The target is a chalcone isomerase family protein from a Calditrichota bacterium, or possibly one domain of it: MLNRITLRTVACLAFFLFGAALQAQEMVKESATGVEFPEAITISHGDNEYQLHVTGTAVRKKFFFQVYGVAHYMEDAGSYKSAKEARKAALEDGKAKEIVMSFVRDVGGDKIKDAFDEAFQTNMSAAERETAKADMATVLGYFSGEAKEDNQYGFRWLPGGVLITVIEGEEKPAVVSVPMAKALWSAWLGDDAVVDANAMVSRIVE

The starting binder is a nanobody, numbered sequentially along its chain: DVQLVESGGGLVQPGGSLRLSCAASESPVSRYDMAWYRQGPGEQRELVAVIQRMGSTSYADSVKGRFTISRDNAKNMVYLLMSNLRPEDTAVYYCNRDDGPPWGQGTQVTVSS

Backbone model:
């Protein structure tokens, strides 16, 4: 046991008091940018709690520039025979998932909106976009300011197509659309992904 | 048809110069970061030069000081002025704005005596 204790950090875990190893948060590093992400996260929504684990990390580059490191998280992910199977599983509704972007340079809000709008245009049918038109505008509207270096932006996809935008730790009001969530996830995990999509699931491939 | 069309390649002697052109037909080049890539025989495609939307330029180390990317917003054109050309600059040159597909047909530059 037990290293030593200290600490108010353990209000919820007497358990380590004085007796417990202080649990350092395990971190996973995106290799190109050096950005670190917690290996596990917990999401609360309504009466539900979801325990997610990182499935992989990648870098978003454009031309000569690294733009952000990104991590994908999924609950109860299991293990898959191939990256293709893992990516397919990550693109389906039913398990709680999260994508976290950690910026390594400043990016204007217009470029961020354009990138997500392009994900919607590329990965939704015209009928799906018409149905989700108001919700798309709502989500794109959350990106009114510049993302600064070291800022984190992300999306949570909870069962039933509950899509929550998170900006610097602030949850925005949810929208509900499986097609929108799928379209956003496809930007990182789909056939036309803007990153190495296999890297986004490499930790759950045998 | 493709949105970006490359032209201006040709056969040139070492030390010579060429100006490549990239004609855009659908969207203003001023709205995007624009780039030139090249692919030599048996090689992977290589990023050569970038001009950002706001005007800043960047170059691969292999061409820095010899190549200049520029743009003419009124003509909706992007250019690559290549000077002091070397045999290793022999490649098909592509302009691009998406840092990926789709790719045009490119324009061949051959540097040989």
């Amino acid at each position: 046991m037990l290293n030593r204790i200290t600490l108010r950090t353990v209000a919820c875990l007497a358990f380590f008091l004085f007796g417990a190893a202080l649990q350092a948060q395990e971190m996973v590093k995106e290799s190109a940018t050096g950005v670190e992400f917690p290996e596990a996260i917990t999401i609360s929504h309504g009466d539900n709690e979801y325990q997610l684990h990182v499935t992989g990390t990648a870098v978003r580059k454009k031309f000569f520039f690294q733009v952000y490191g990104v991590a994908h998280y999924m609950e109860d992910a299991g293990s898959y025979k191939s990256a293709k199977e893992a990516r397919k599983a990550a693109l389906e509704d039913g398990k709680a998932k999260e994508i976290v972007m950690s910026f390594v340079r400043d990016v204007g809000g217009d470029k961020i909106k354009d990138a997500f709008d392009e994900a919607f245009q590329t990965n939704m049918s015209a009928a799906e976009r018409e149905t989700a038109k108001a919700d798309m505008a709502t989500v794109l509207g959350y990106f009114s300011g510049e993302a600064k270096e070291d800022n984190q932006y992300g999306f949570r996809w909870l069962p039933g197509g509950v899509l929550i935008t998170v900006i610097e730790g602030e949850e925005k009001p949810a929208v509900v659309s499986v097609p929108m969530a799928k379209a956003l996830w496809s930007a990182w995990l789909g056939d036309d992904a803007v990153v190495d999509a296999n890297a986004m699931v490499s930790r759950i491939v045998e | 048809d493709v949105q970006l069309v490359e032209s201006g390649g040709g056969l040139v002697q070492p030390g010579g110069s060429l100006r490549l052109s990239c004609a855009a037909s659908e969207s203003p080049v001023s709205r995007y970061d624009m780039a030139w890539y090249r692919q030599g025989p048996g090689e992977q495609r290589e990023l050569v030069a970038v001009i950002q939307r706001m005007g800043s330029t960047s170059y691969a180390d292999s061409v820095k000081g010899r190549f200049t990317i520029s743009r003419d917003n009124a003509k909706n054109m992007v250019y690559l002025l290549m000077s002091n050309l070397r045999p290793e600059d022999t490649a098909v040159y592509y302009c691009n704005r998406d840092d990926g597909p789709p790719w045009g047909q490119g324009t061949q530059v051959t540097v040989s005596s």

The site centres on the target's F63 and F64, loop residues flanked by K62 and F65, with K111 on a nearby helix. The binder's D33, A35, Y37, L47, V50 and D99 gather around F63. All structures and outcomes here are computed predictions, untested by experiment.

## Trial 1: positions 35, 58 and 96

The swaps are A35→D in CDR1, S58→F in CDR2 and N96→D in CDR3. A35 rests against the target's F63, N96 grazes it, and S58 meets F64. What is the predicted effect on binding?

Negative. The variant has no reliable placement on the target. Burying acids beside a phenyl ring is probably costly, though no swap is tested alone.

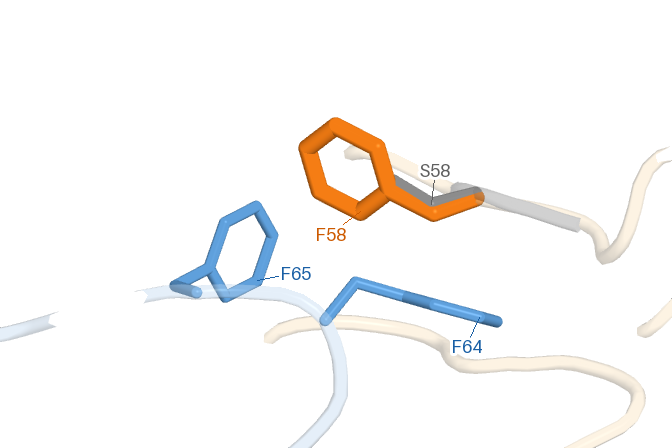
S58→F near the target's F64 and F65, overlaid on the earlier pose, with the old side chain gray, the new one orange and target residues blue. These views use one predicted model apiece and draw its polar contacts as dashes; the discussion ignores those that don't recur across predictions.

## Trial 2: positions 50 and 59

In CDR2, V50→R replaces a valine touching the target's F63 and F64, and Y59→L a tyrosine that brushes F64. Would this variant hurt the binder's grip?

Yes, it is predicted to weaken binding, and its position becomes uncertain. Arginine likely fits poorly against the rings, especially with the target's positive K62 nearby.

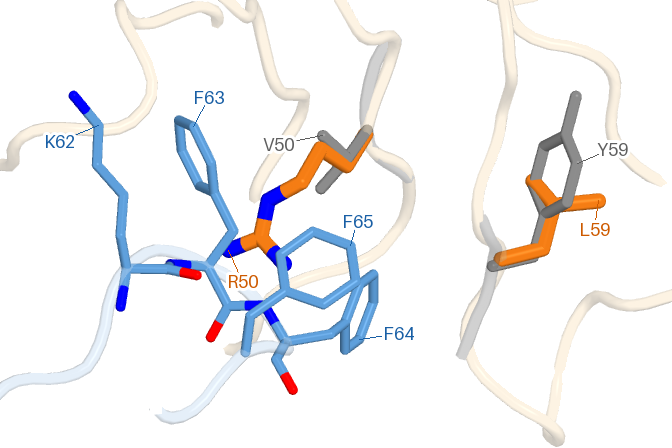
V50→R and Y59→L, overlaid on the earlier pose beside the target's K62 to F65.

## Trial 3: positions 52 and 53

Q52→L and R53→E both lie in CDR2. Q52 leans on the target's F65, while R53 has no lasting partner. The computed verdict?

Beneficial, and this becomes the parent sequence. L52 keeps the F65 contact, and E53 grazes the target's K111. The binder's D33 moves its salt bridge from K111 to K62, which the binder's D98 now also pairs with. Plausibly, leucine suits the ring and an acid suits the lysine-rich surroundings.

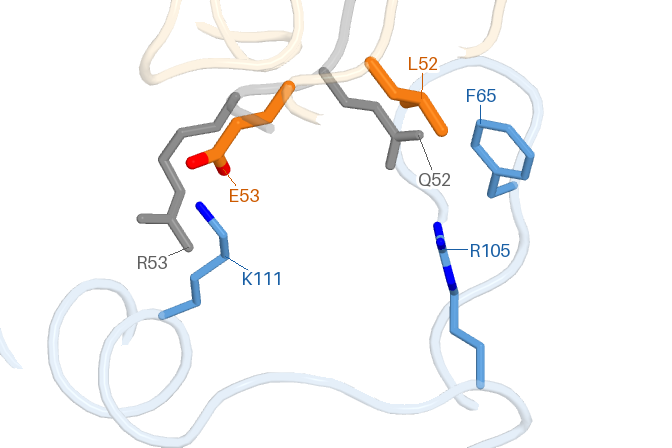
Q52→L and R53→E with the target's F65, R105 and K111.

## Trial 4: positions 33, 98 and 99

Next come D33→N, D98→Y and D99→E. D33 and D98 form salt bridges with the target's K62, while D99 touches K62 and F63 and hydrogen-bonds to the F63 backbone. In the prediction, does this help or hurt?

It hurts badly, leaving no dependable pose. Removing the charges paired with K62 is a likely cause, and the longer E99 may misplace the backbone bond.

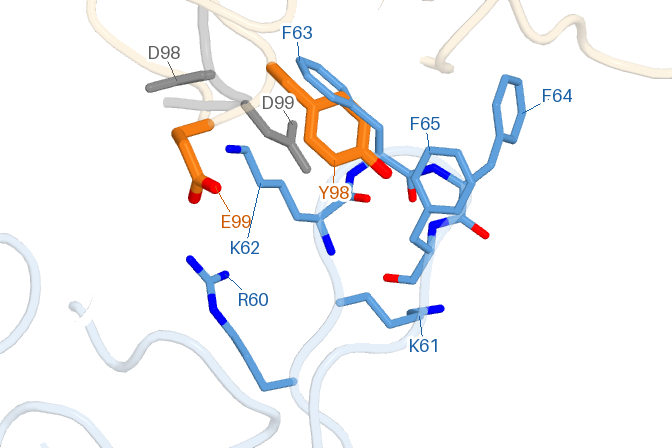
D98→Y and D99→E, overlaid on the earlier pose along the target's R60 to F65.

## Trial 5: positions 35 and 50

A35→L and V50→K alter residues that both touch the target's F63, with V50 also reaching F64. How is binding expected to change?

Very much for the worse, with no settled pose. Leucine may crowd F63, and lysine, like arginine earlier, puts charge against nonpolar rings.

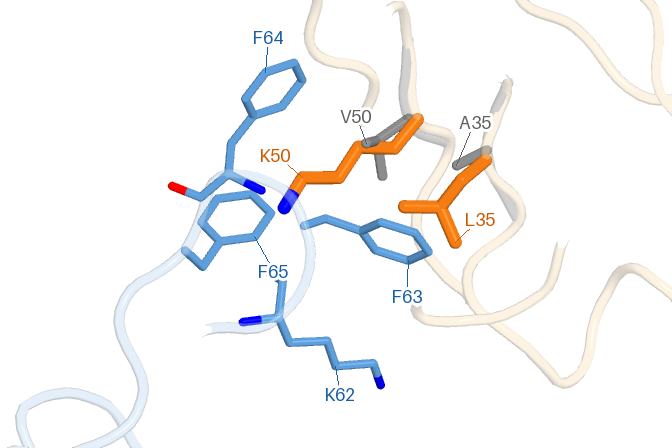
V50→K and A35→L, overlaid on the earlier pose beside the target's K62 to F65.

## Trial 6: positions 52 and 96

L52→T changes the leucine against the target's F65, and N96→K the asparagine at the edge of F63. Would these swaps loosen the modelled grip?

Yes, they would. T52 still touches F65, but K96 finds no regular partner, and the binder's D99 loses its hold on F63, hydrogen bond included. The new lysine may disturb CDR3, while threonine offers less nonpolar surface.

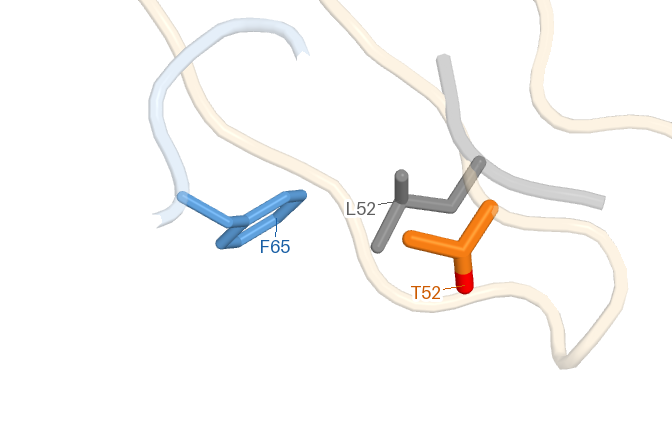
L52→T with the target's F65.

## Trial 7: positions 33 and 98

D33→Y and D98→Q replace the aspartates paired with the target's K62, of which D33 also touches F63. What is the predicted verdict?

Strongly detrimental. The binder cannot be placed with confidence, probably because neither replacement balances the lysine's charge.

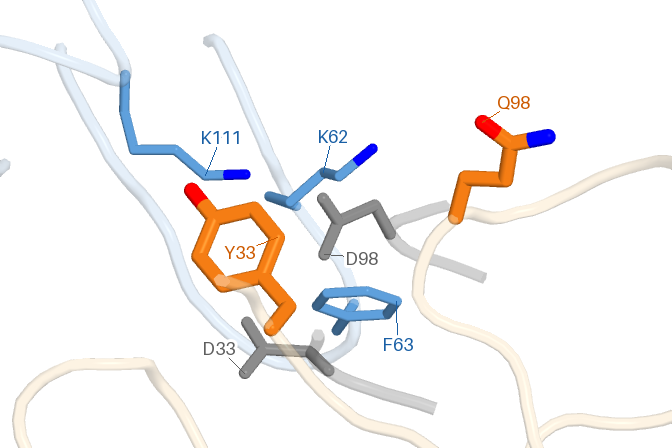
D33→Y and D98→Q with the target's K62, F63 and K111.

## Trial 8: positions 59 and 98

D98→Q now comes with Y59→V. D98 pairs with the target's K62, and Y59 only skims F64. Is this expected to help or hurt?

It hurts greatly, and again no clear pose emerges. With D33 intact, suspicion falls on the lost charge at 98, though Y59 may help support CDR2.

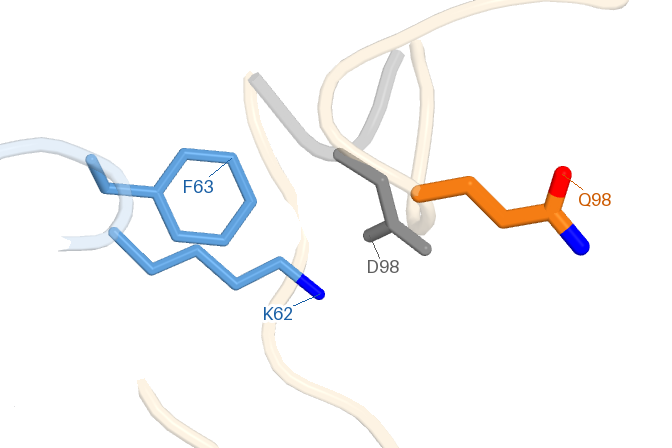
D98→Q with the target's K62 and F63.

## Trial 9: positions 98 and 99

D98→G and D99→N act on the CDR3 acids that hold the target's K62 and the F63 backbone. What is the computed effect?

Negative. G98 merely brushes F63, and N99 makes no persistent contact. The binder's L52 gains a contact with F63 while Y37 loses its own, suggesting that the binder slips without these acids.

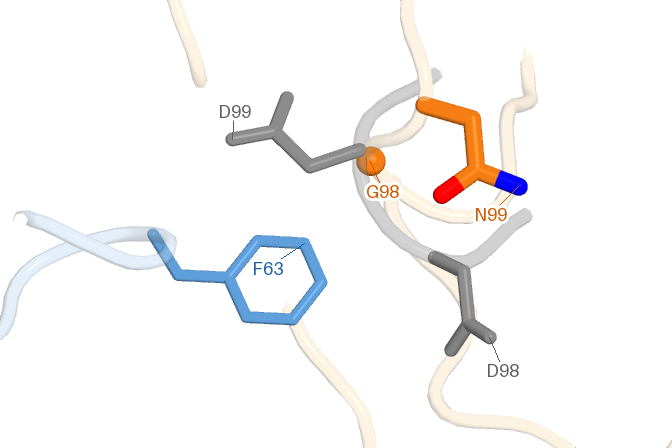
D99→N and D98→G near the target's F63, with the old binder overlaid on the new pose.

## Trial 10: positions 50, 54 and 100

The swaps are V50→F and M54→D in CDR2, and G100→Q in CDR3. V50 touches the target's F63 and F64, while the others have no consistent contact. Would this variant hurt the grip?

No, it is predicted to improve it, and it becomes the parent sequence. The pose shifts: F50 spans F63, F64 and F65, Q100 reaches the target's A115, and D54 stays unengaged. The binder's Y32 hydrogen-bonds to D114, and D98 adds a salt bridge with K111 and a backbone hydrogen bond to R60, though S58 largely leaves F64. A ring nestled among rings is an appealing explanation, but the swaps share the credit.

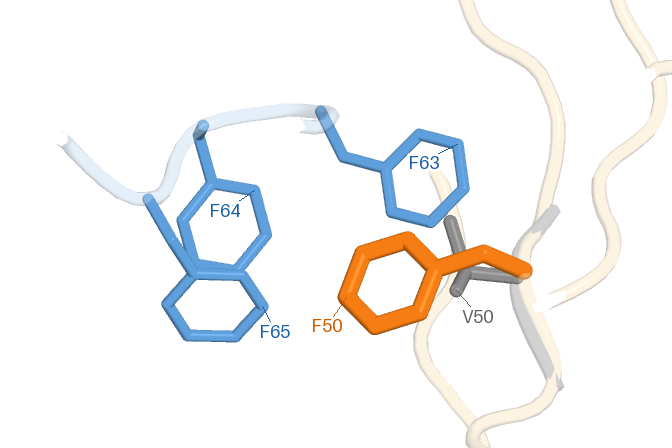
V50→F with the target's F63, F64 and F65, with the old binder overlaid on the new pose.

## Trial 11: positions 32 and 35

In CDR1, Y32→K replaces a tyrosine that lies against the target's K111 and hydrogen-bonds to D114. A35→L enlarges the alanine beside F63. The modelled verdict?

Highly detrimental, with no trustworthy pose. Lysine could pair with D114 but may be repelled by K111, and leucine may again crowd F63.

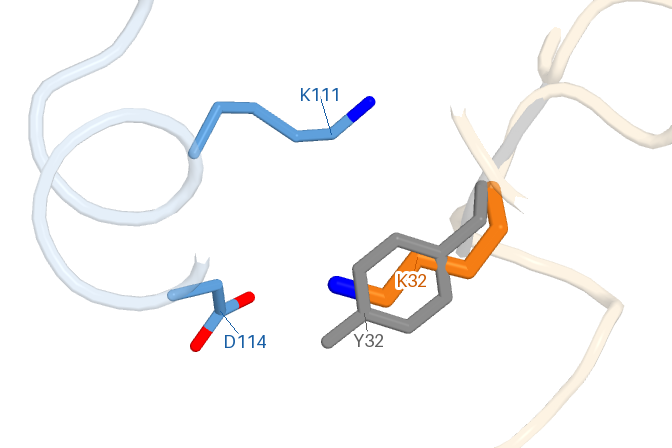
Y32→K, overlaid on the earlier pose beside the target's K111 and D114.

## Trial 12: positions 31 and 50

R31→W changes a CDR1 arginine that grazes the target's K111, and F50→L the ring touching F63, F64 and F65. Does predicted binding gain or suffer?

It suffers greatly. W31 finds no stable contact, and L50 misses F65. The binder's S58 returns to F64, while the links to D114, R60 and K111 gained in trial 10 vanish. That reversal suggests F50 supports the shifted pose, although W31 may contribute to the loss.

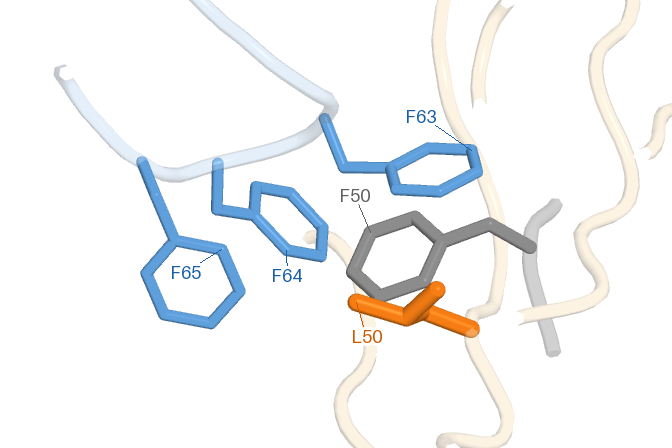
F50→L with the target's F63, F64 and F65.

## Trial 13: positions 52 and 102

L52→I reshapes the side chain against the target's F65, and P102→F replaces a CDR3 proline resting on E118. What is the expected effect on binding?

Sharply negative. F102 touches E118 and T122, the binder's R97 forms a salt bridge with E118, and P101 meets V194, but I52 lets go of F65. That loss, or a less rigid CDR3, may outweigh the added contacts.

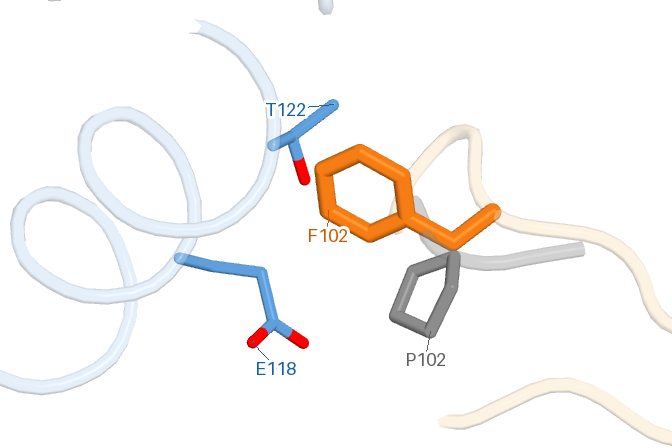
P102→F with the target's E118 and T122.

## Trial 14: positions 58 and 98

S58→Y replaces a serine now only just reaching the target's F64. D98→E lengthens the acid that pairs with K62 and K111 and bonds through its backbone to R60. Would this weaken the grip?

No, the prediction is for a firmer one, and this becomes the parent sequence. Y58 settles against F64, while E98 keeps those links and also lies against K111. The added ring and the extra reach with unchanged charge may both help.

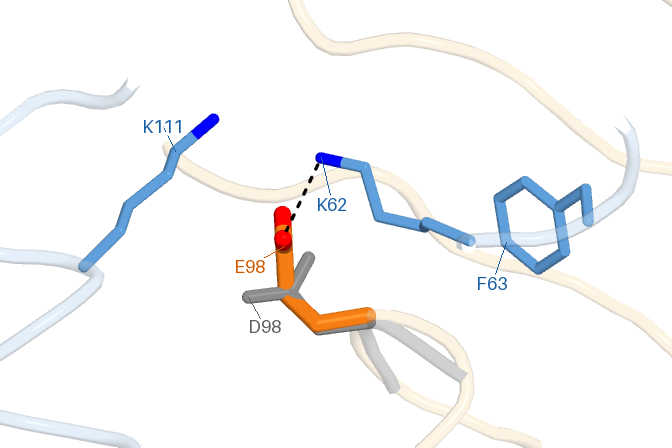
D98→E with the target's K62, F63 and K111.

## Trial 15: positions 35 and 97

A35→Y alters the alanine against the target's F63, and R97→Q a CDR3 arginine lightly touching D114. What verdict does the prediction give?

Severely detrimental, with no convincing placement. Every variant that enlarges A35 has lost its pose, suggesting little room there, though each carries other swaps too.

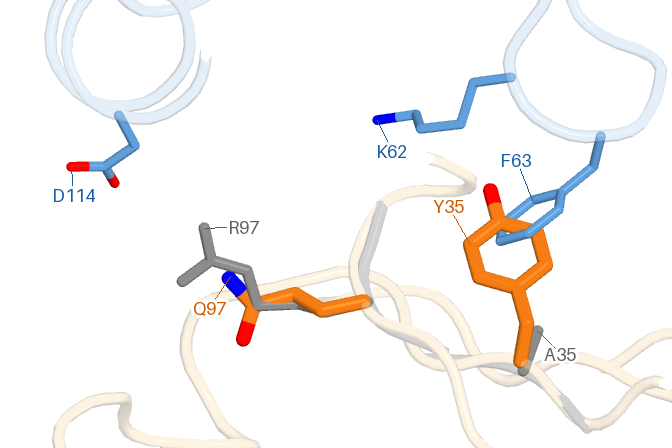
A35→Y and R97→Q, overlaid on the earlier pose beside the target's K62, F63 and D114.

## Trial 16: positions 52 and 101

L52→Y and P101→F put aromatic rings in place of residues touching the target's F65 and D192, respectively. Do they help or hurt modelled binding?

They hurt considerably. Both contacts remain, and the binder's D33 gains a salt bridge with K111, but Q100 leaves A115 and P102 leaves E118. Replacing proline may reshape CDR3 and draw it off the target's helix.

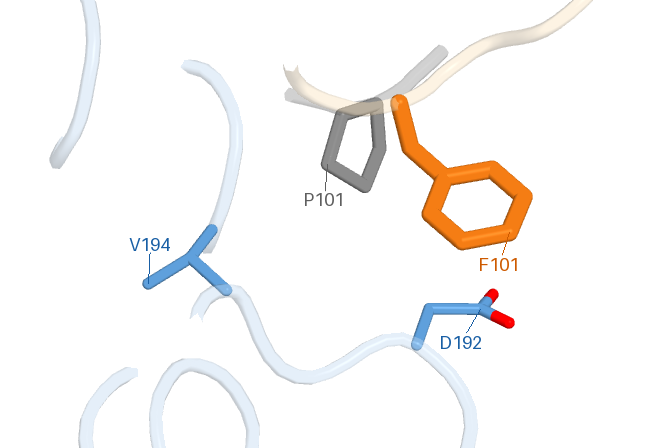
P101→F with the target's D192 and V194.

## Trial 17: positions 33 and 102

D33→Q replaces the acid that pairs with the target's K62 and touches F63, and P102→N the proline on E118. What is the predicted effect?

Strongly negative, with the pose left uncertain. As with asparagine and tyrosine at 33, the missing charge is a likely cause, and losing the proline may add to it.

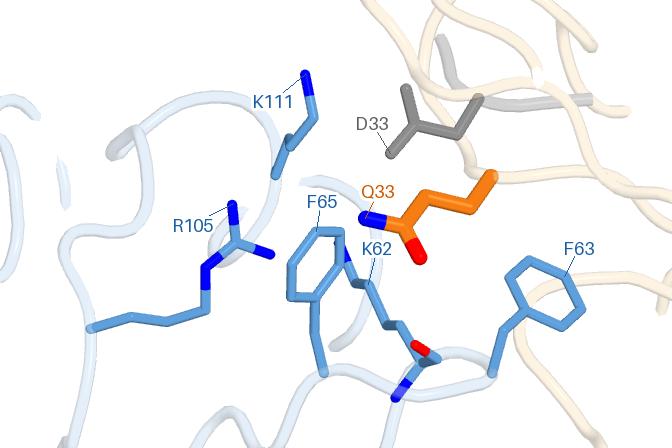
D33→Q with the target's K62, F63, F65, R105 and K111.

The best design overall comes from trial 14 and carries V50→F, Q52→L, R53→E, M54→D, S58→Y, D98→E and G100→Q. It has a confidently modelled interface and is predicted to bind far better than the start.

Its sequence is: DVQLVESGGGLVQPGGSLRLSCAASESPVSRYDMAWYRQGPGEQRELVAFILEDGSTYYADSVKGRFTISRDNAKNMVYLLMSNLRPEDTAVYYCNREDQPPWGQGTQVTVSS

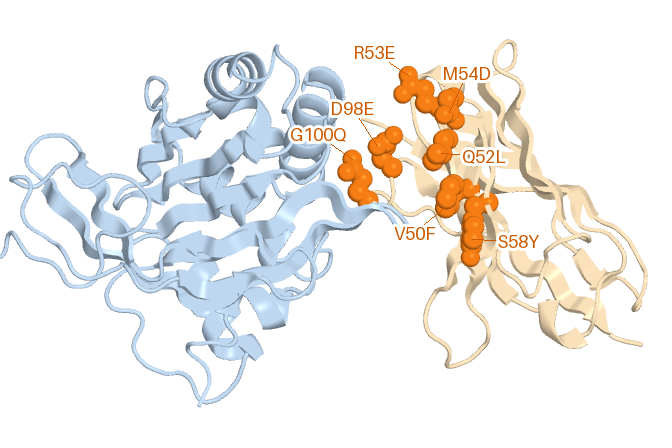
The final complex, with the target pale blue, the binder pale orange and the side chains that differ from the start as orange spheres.

The predictions favor a nonpolar cradle for the target's F63, F64 and F65. On the binder, that means aromatic rings at 50 and 58, leucine at 52 and a small alanine at 35, supported by the framework's Y37 and L47.

Around the cradle, they favor acids: D33 and E98 for the target's K62, E53 and E98 for K111, and D99 for the F63 backbone. The binder's Y32 and Q100 add hydrogen bonds to D114 and R60, while P101 and P102 rest on D192 and E118.

They disfavor positive charge at 50, bulk or charge at 35, neutral replacements at 33 and 98, and loss of the CDR3 prolines. Because the swaps always come in groups, each of these preferences remains an inference.